# Shaping an antibody around an arginine on a CDGSH protein

An arginine sat on a short helix of the target, a CDGSH iron-sulfur domain-containing protein from Flavobacterium, within reach of both chains of an antibody Fv. The rest of the site spread over nearby loops and strands. All structures and binding effects described here were computed, not measured.

Target sequence: MSKTKLTVTKNGFIKIDGDFEIVDQEGKVYDLQGRTALGLCRCGLSANKPFCDGAHRNGFEHEPTAFDLPPMKAK

Starting design: VH: QITLKESGPTLVKPTQTLTLTCTVSGFSLSGYQVHWIRQPPGKALEWLGVIWSDGRKDYNAAFMSRLTITKDNSKNQVVLTMNNMDPVDTATYYCARFDIFILGFDYWGQGTLVTVSS VL: DIQMTQSPSSLSASVGDRVTITCKASQDVSIELAWYQQKPGKAPKLLIYDEKYRQTGVPDRFSGSGYGTDFTFTISSLQPEDIATYFCQQDYSLVLTFGQGTKLEIK

Modelled complex:
Amino acid sequence: MSKTKLTVTKNGFIKIDGDFEIVDQEGKVYDLQGRTALGLCRCGLSANKPFCDGAHRNGFEHEPTAFDLPPMKAK
Amino acid sequence: QITLKESGPTLVKPTQTLTLTCTVSGFSLSGYQVHWIRQPPGKALEWLGVIWSDGRKDYNAAFMSRLTITKDNSKNQVVLTMNNMDPVDTATYYCARFDIFILGFDYWGQGTLVTVSS
Amino acid sequence: DIQMTQSPSSLSASVGDRVTITCKASQDVSIELAWYQQKPGKAPKLLIYDEKYRQTGVPDRFSGSGYGTDFTFTISSLQPEDIATYFCQQDYSLVLTFGQGTKLEIK
């Protein structure tokens, strides 16, 4: 079983690679036209949200390092 | 059926202003960014600047004092203006479309050689 | 500006050979590196984007790998139509910059 991989890039987008759907808040599916890899905006400045358009190149700064999330609440 | 084509003068005298027009077809300039890139003979490509889908512009600092990029979405045209041309500016000039889903230049014009000499 | 340095500057190989070209960035460009093919008198053609992804229509003999500052472009089995200049390009930050190119010839 393979997982869809989401890679958070330094100073940049989230690269999604795998088998996935993207839906809007009302459940309507974005037609990806057969794409299995693409970038999502993290910088908030894309003119084509939610997709990356390269706007992060103008000074978006974040160095992501994985960390453990807090445990889910029991009971 | 996506095309870009550069047009303008092929010979320019030193100190003159170069104006090149990139005419696009098969896509809307309101949805895509277009870049200008040049290649001096036998040398690496040099990025000149971009006009974003929303009309913002960014220029290579090495050229920004003499470089202007504009567009007219309704005419499908992106225009490069470069002042004070010098023989070292002799190059093939390309306009290229950036595809945001691959984050790369998927379509280029054929290029136009601009020679700067007396 | 981020400097992109390729090695070697030229290369001669036989049909069927494995060809490797390297690209070094002067600072970290994450995965945001592309490889282009340029034949004489023609515009560049995108082969590889985001370090390892092949553009539509690019044969699987072309591949890319690397991360950060050190990147490798490989042709697994050289074909006669692969005569061209190859170059890398970082699209991590403006100003976008290109490698000086590697001219590939067939013996």

Residues are numbered sequentially along each chain, without an antibody numbering scheme. In each round, a script chose mutations and applied them to the best design so far.

## The helix and its flanks

In round 1, the binder with heavy W52F/D58N and light Y53R was predicted to underperform the starting design. Originally, heavy W52 lay against target D53, G54 and A55, and heavy D58 hydrogen-bonded to target N58. Light Y53 rested on target K15, D17 and A37, with a hydrogen bond to that aspartate. The mutant could not be placed on the target with confidence, so its contacts were unknown and no single mutation could be blamed. All three were dropped.

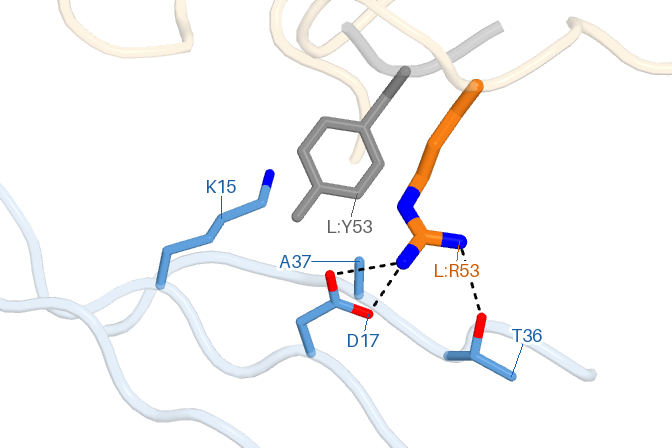
Light Y53R, with the old side chain in gray, the new one in orange, and target K15, D17, T36 and A37 in blue. In every panel, a dashed line is a polar contact in that particular model; the text follows the consensus of the predictions, so the two can differ.

In round 2, modeling suggested that with light D91L the binder gained affinity for the target. The aspartate in CDR-L3 had formed a salt bridge with target R57, whereas the leucine was linked to that arginine by a backbone hydrogen bond. Burying a carboxylate means stripping away its water, and this salt bridge may not have repaid the cost. The leucine was carried forward.

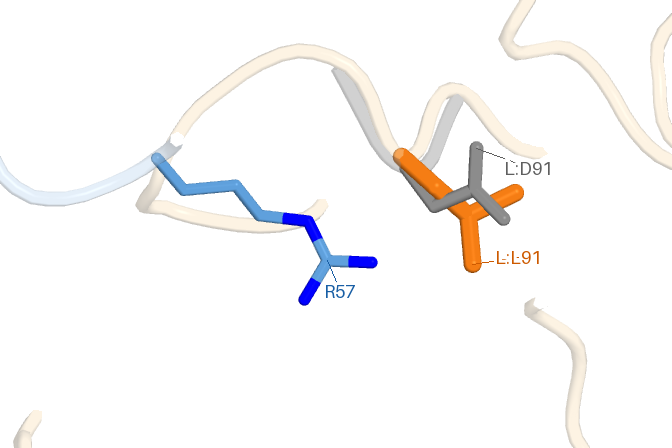
Light D91L beside target R57.

Round 3 tried heavy W52E, which the prediction classed as affinity-reducing. The tryptophan in CDR-H2 had covered target D53, G54 and A55, where a loop ran into the helix. Glutamate found no lasting contact, and the hydrogen bond from heavy D58 to target N58 also disappeared. Glycine and alanine leave the backbone accessible to a flat ring, while an acid would offer little surface and might be repelled by target D53. The tryptophan stayed.

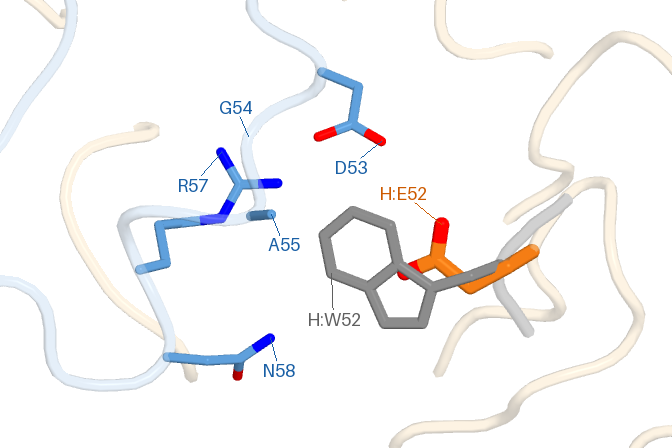
Heavy W52E with target D53, G54, A55, R57 and N58.

## CDR-H3 and CDR-L3 around the arginine

Relative to the best design so far, heavy L103Y strengthened the predicted association in round 4. The leucine in CDR-H3 had nestled against target F13, C52 and D53. Tyrosine kept the contact with target F13, lay against G54 and H56, and hydrogen-bonded to H56 and R57. Its advantage probably came from answering polar groups that a leucine side chain could not satisfy. The mutation was kept, even though heavy D58 lost its hydrogen bond to target N58.

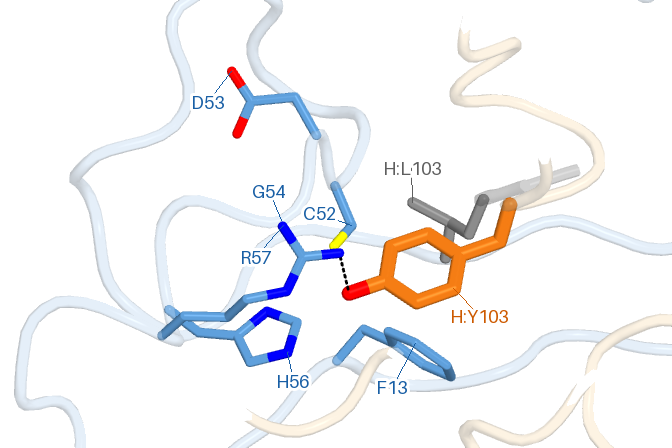
Heavy L103Y among target F13, C52, D53, G54, H56 and R57.

Round 5 combined heavy F98Y/Y103N with light L94K, and the modeled interaction benefited. Heavy F98 had by then only grazed target D53 and R57, and the tyrosine replacing it hydrogen-bonded to the arginine. Heavy N103 also bonded to target R57, though it gave up the ring's packing and the bond to target H56. Light L94 had leaned on target R57, while the lysine merely brushed R57 and N58.

Elsewhere, light L96 lost contact with target R57 and light E32 gained a salt bridge to it. The arginine had traded greasy neighbors for polar ones, a plausible source of the gain, although no mutation could be credited individually. All three were carried forward.

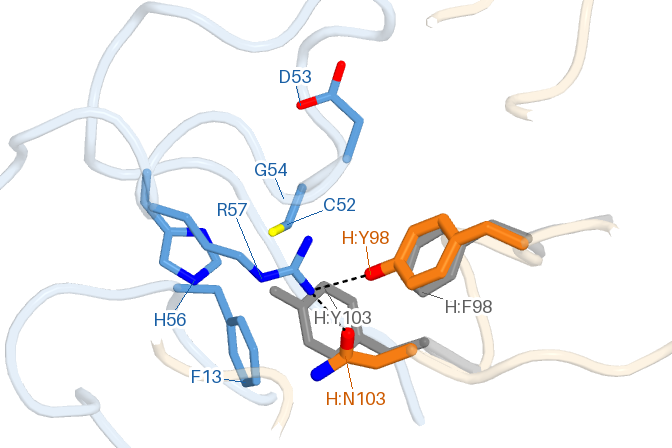
Heavy F98Y/Y103N with target F13, C52, D53, G54, H56 and R57.

Round 6 introduced light K94D, and computed affinity roughly matched that of the best design so far. Like the lysine, the aspartate only skimmed target R57 and N58, suggesting that charge mattered little at this position. The salt bridge from light E32 to target R57 vanished without an evident net penalty. With nothing gained, the lysine remained.

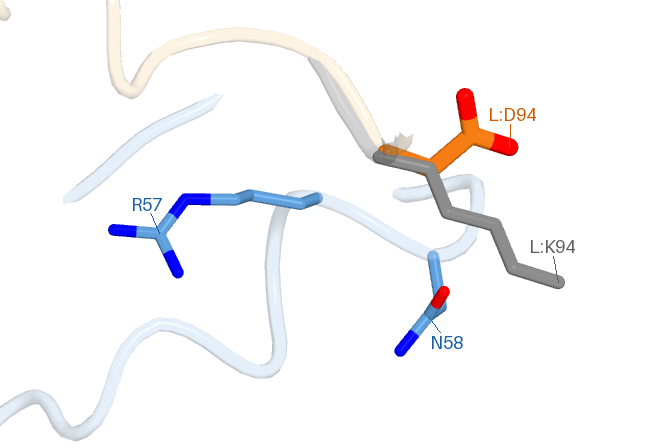
Light K94D near target R57 and N58.

## The second CDR of each chain

In round 7, the binder with heavy W52F alone was predicted to bind less well than the best design so far. Phenylalanine made no stable contact where tryptophan had spanned target D53, G54 and A55. Being aromatic was apparently not enough, and the reach of the larger indole ring seemed to matter. The mutation was discarded.

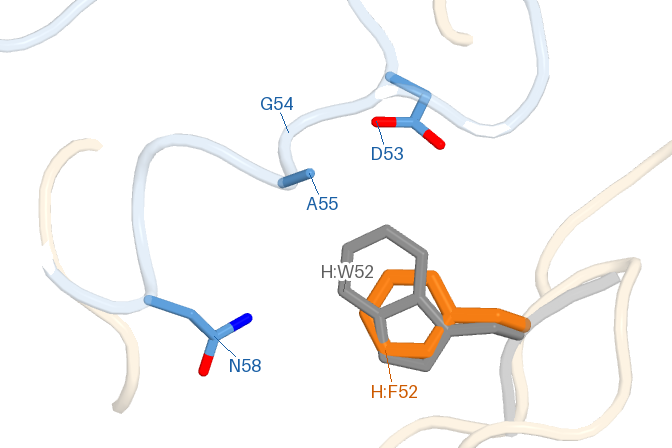
Heavy W52F with target D53, G54, A55 and N58.

In round 8, modeling suggested that with light Q55H the binder retained its affinity. Neither glutamine nor histidine at this CDR-L2 position held a contact with the target, so the exchange had little to act on. The glutamine stayed.

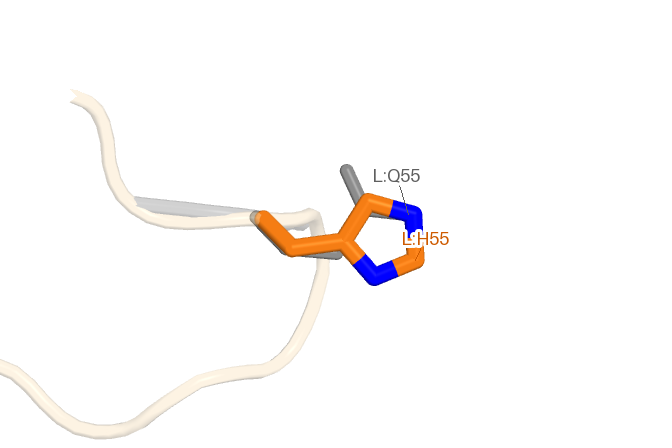
Light Q55H, with no target residue close enough to be drawn.

Round 9 joined heavy W52F/N103L to light Y53R, a combination predicted to be strongly affinity-reducing. Heavy F52 kept only a glancing contact with target D53. Heavy L103 settled against target F13 but lacked the asparagine's hydrogen bond to target R57. Light R53 still touched target A37 and replaced the tyrosine's hydrogen bond to target D17 with a salt bridge, but it also brought a positive charge close to target K15.

The changes spread further. Light E32 lost its bonds to target H56 and R57, and light D50 stopped packing against target K15. New contacts from heavy S53, D54 and R56 to target N48, A47 and the L45 backbone, respectively, did not compensate. The drop exceeded that for heavy W52F alone, implicating one or both of its companions, and none was kept.

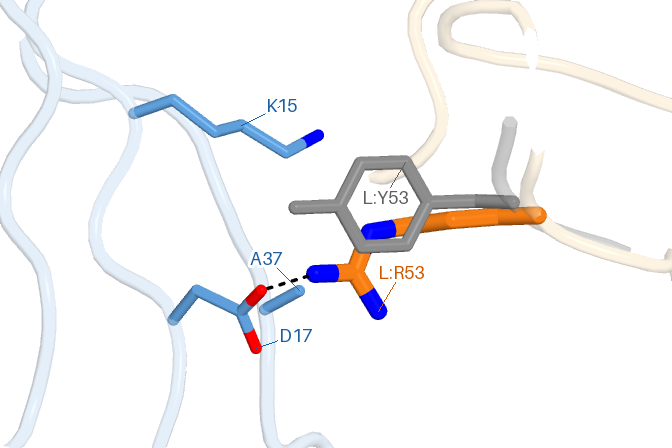
Light Y53R beside target K15, D17 and A37.

Relative to the best design so far, heavy D58N left the predicted association about the same in round 10. The aspartate was by now scarcely in contact with target N58, and asparagine restored a hydrogen bond to it. Heavy D54 also met target A47, and heavy R56 formed a salt bridge with target D53. The contacts did not explain why these additions brought no benefit, and the mutation was not adopted.

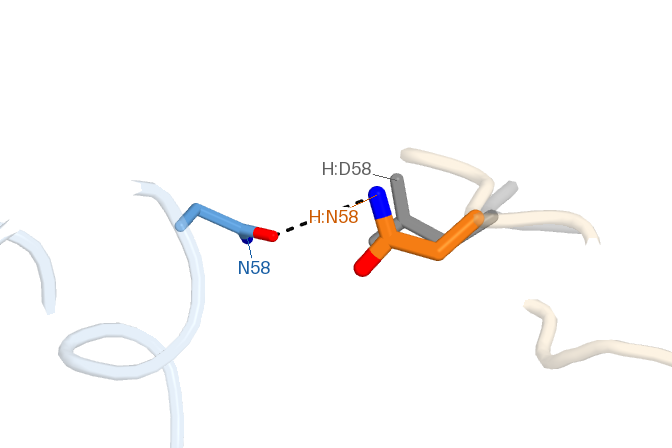
Heavy D58N beside target N58.

## The target's loops and the neighboring helix

Round 11 tested light Y92F, and the modeled interaction was essentially unaffected. The tyrosine in CDR-L3 had both touched and hydrogen-bonded to target N11. Phenylalanine lost the bond but lay against target K10 and N11. Meanwhile, heavy R56 paired with target D53, and light D28 came near the like charge of target E63. The hydroxyl seemed dispensable, but removing it brought no advantage, so the tyrosine remained.

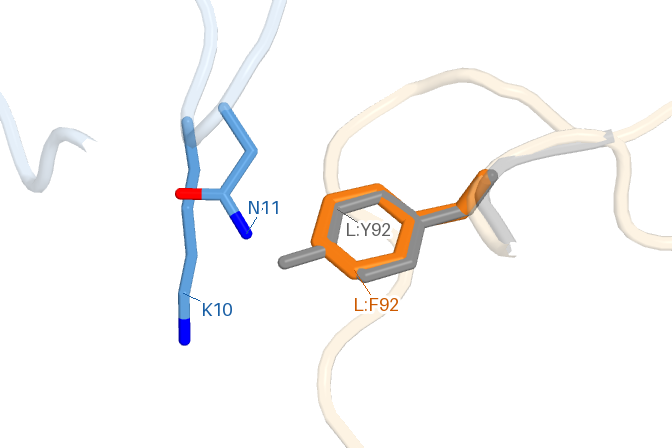
Light Y92F with target K10 and N11.

Round 12 introduced heavy Q33K, and computed affinity decreased relative to the best design so far. The glutamine in CDR-H1 had hydrogen-bonded to the backbone of target D53. Lysine preserved that bond but placed its positive charge near target R57. Repulsion was the likely cost, and the neutral glutamine was retained.

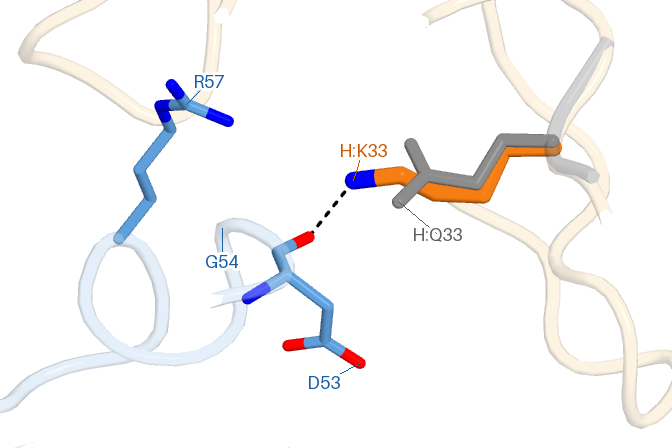
Heavy Q33K with target D53, G54 and R57.

In round 13, the binder with heavy G55D was predicted to match the best design so far. This CDR-H2 position had no persistent contact with the target before or after the change. The loop apparently tolerated the added side chain and charge, but the mutation was not carried forward.

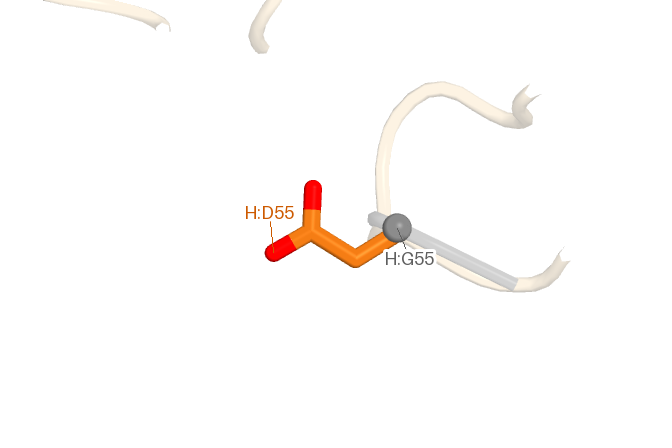
Heavy G55D, with no target residue near enough to appear.

In round 14, modeling suggested that with light E32D the binder lost a great deal of affinity. The glutamate in CDR-L1 had rested on target F13, hydrogen-bonded to H56 and formed a salt bridge with R57. Aspartate kept only the contact with target F13, and renewed packing of light L96 against target R57 did not rescue it.

Aspartate has the same charge but is one methylene shorter, so reach was the likely problem. Since the salt bridge had also disappeared in round 6 without clear harm, the bond to target H56 may have been the more important loss. The glutamate stayed.

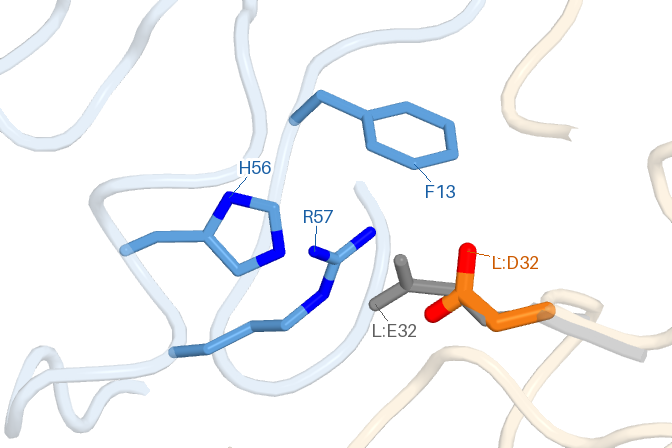
Light E32D with target F13, H56 and R57.

Round 15 tried heavy F101Y, which the prediction classed as affinity-neutral. The phenylalanine in CDR-H3 had sat against target R35 and F51. Tyrosine preserved those contacts, reached target L38 and hydrogen-bonded to target N48. The new bond may only have replaced one with water, leaving the shared ring to do the work. The phenylalanine was kept.

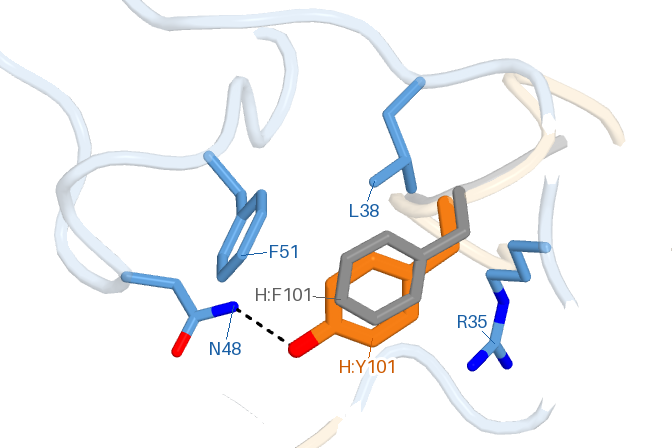
Heavy F101Y among target R35, L38, N48 and F51.

Relative to the best design so far, heavy G31N/W52F with light Y92F weakened the predicted association in round 16. Heavy position 31 made no lasting contact as either residue, light F92 again traded its hydrogen bond for packing against target K10 and N11, and heavy F52 only grazed target D53. Heavy D54 and R56 picked up contacts with target A47 and D53, respectively. Losing the tryptophan was the likeliest cause, since heavy W52F had hurt by itself and light Y92F had not. The set was dropped.

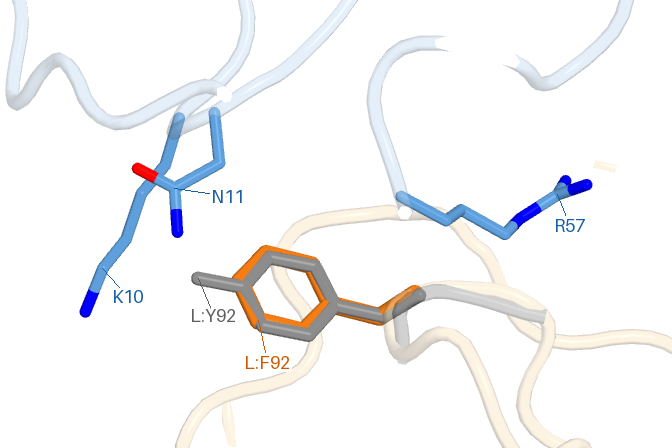
Light Y92F with target K10, N11 and R57.

## What this target wants from a binder

The best design overall came from round 5 and differed from the start by heavy F98Y/L103N and light D91L/L94K. It was predicted to bind far better than the starting design, with moderate confidence in the modeled interface.

Final design: VH: QITLKESGPTLVKPTQTLTLTCTVSGFSLSGYQVHWIRQPPGKALEWLGVIWSDGRKDYNAAFMSRLTITKDNSKNQVVLTMNNMDPVDTATYYCARYDIFINGFDYWGQGTLVTVSS VL: DIQMTQSPSSLSASVGDRVTITCKASQDVSIELAWYQQKPGKAPKLLIYDEKYRQTGVPDRFSGSGYGTDFTFTISSLQPEDIATYFCQQLYSKVLTFGQGTKLEIK

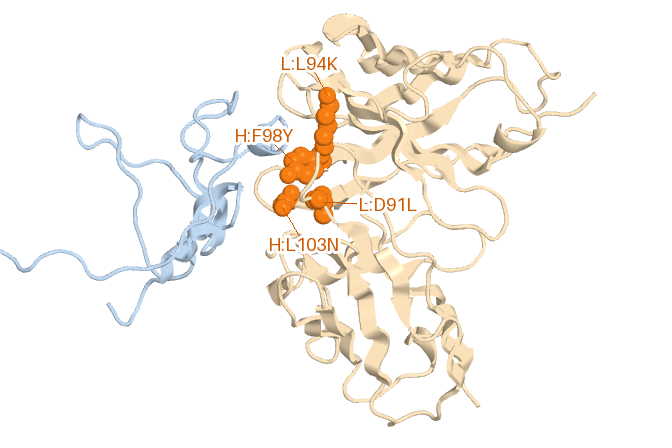
The whole final complex, with the target in pale blue, the binder in pale orange and the side chains that differ from the start as orange spheres.

The predictions favored neutral hydrogen-bonding partners for target R57, supplied by heavy Y98 and N103, although those two arrived together with light K94. Nearby, leucine was preferred to aspartate at light 91. They also favored side chains with enough reach: tryptophan at heavy 52 to cover target D53 through A55, and glutamate at light 32 to meet target H56 and R57. A neutral glutamine suited heavy 33, and either phenylalanine or tyrosine served at heavy 101 and light 92.

Light Y53 covered the target's strands, though it was never mutated alone. Light D28 and D50 paired with target K10 and K15, respectively, while light I31 and heavy I100 added packing, but none of these four was varied.

The models argued against shrinking heavy W52, shortening light E32 or placing a positive charge at heavy 33, and less certainly against arginine at light 53. Changing light 55 or heavy 55 brought no predicted gain, and neither did extra hydrogen bonds to target N48 or N58.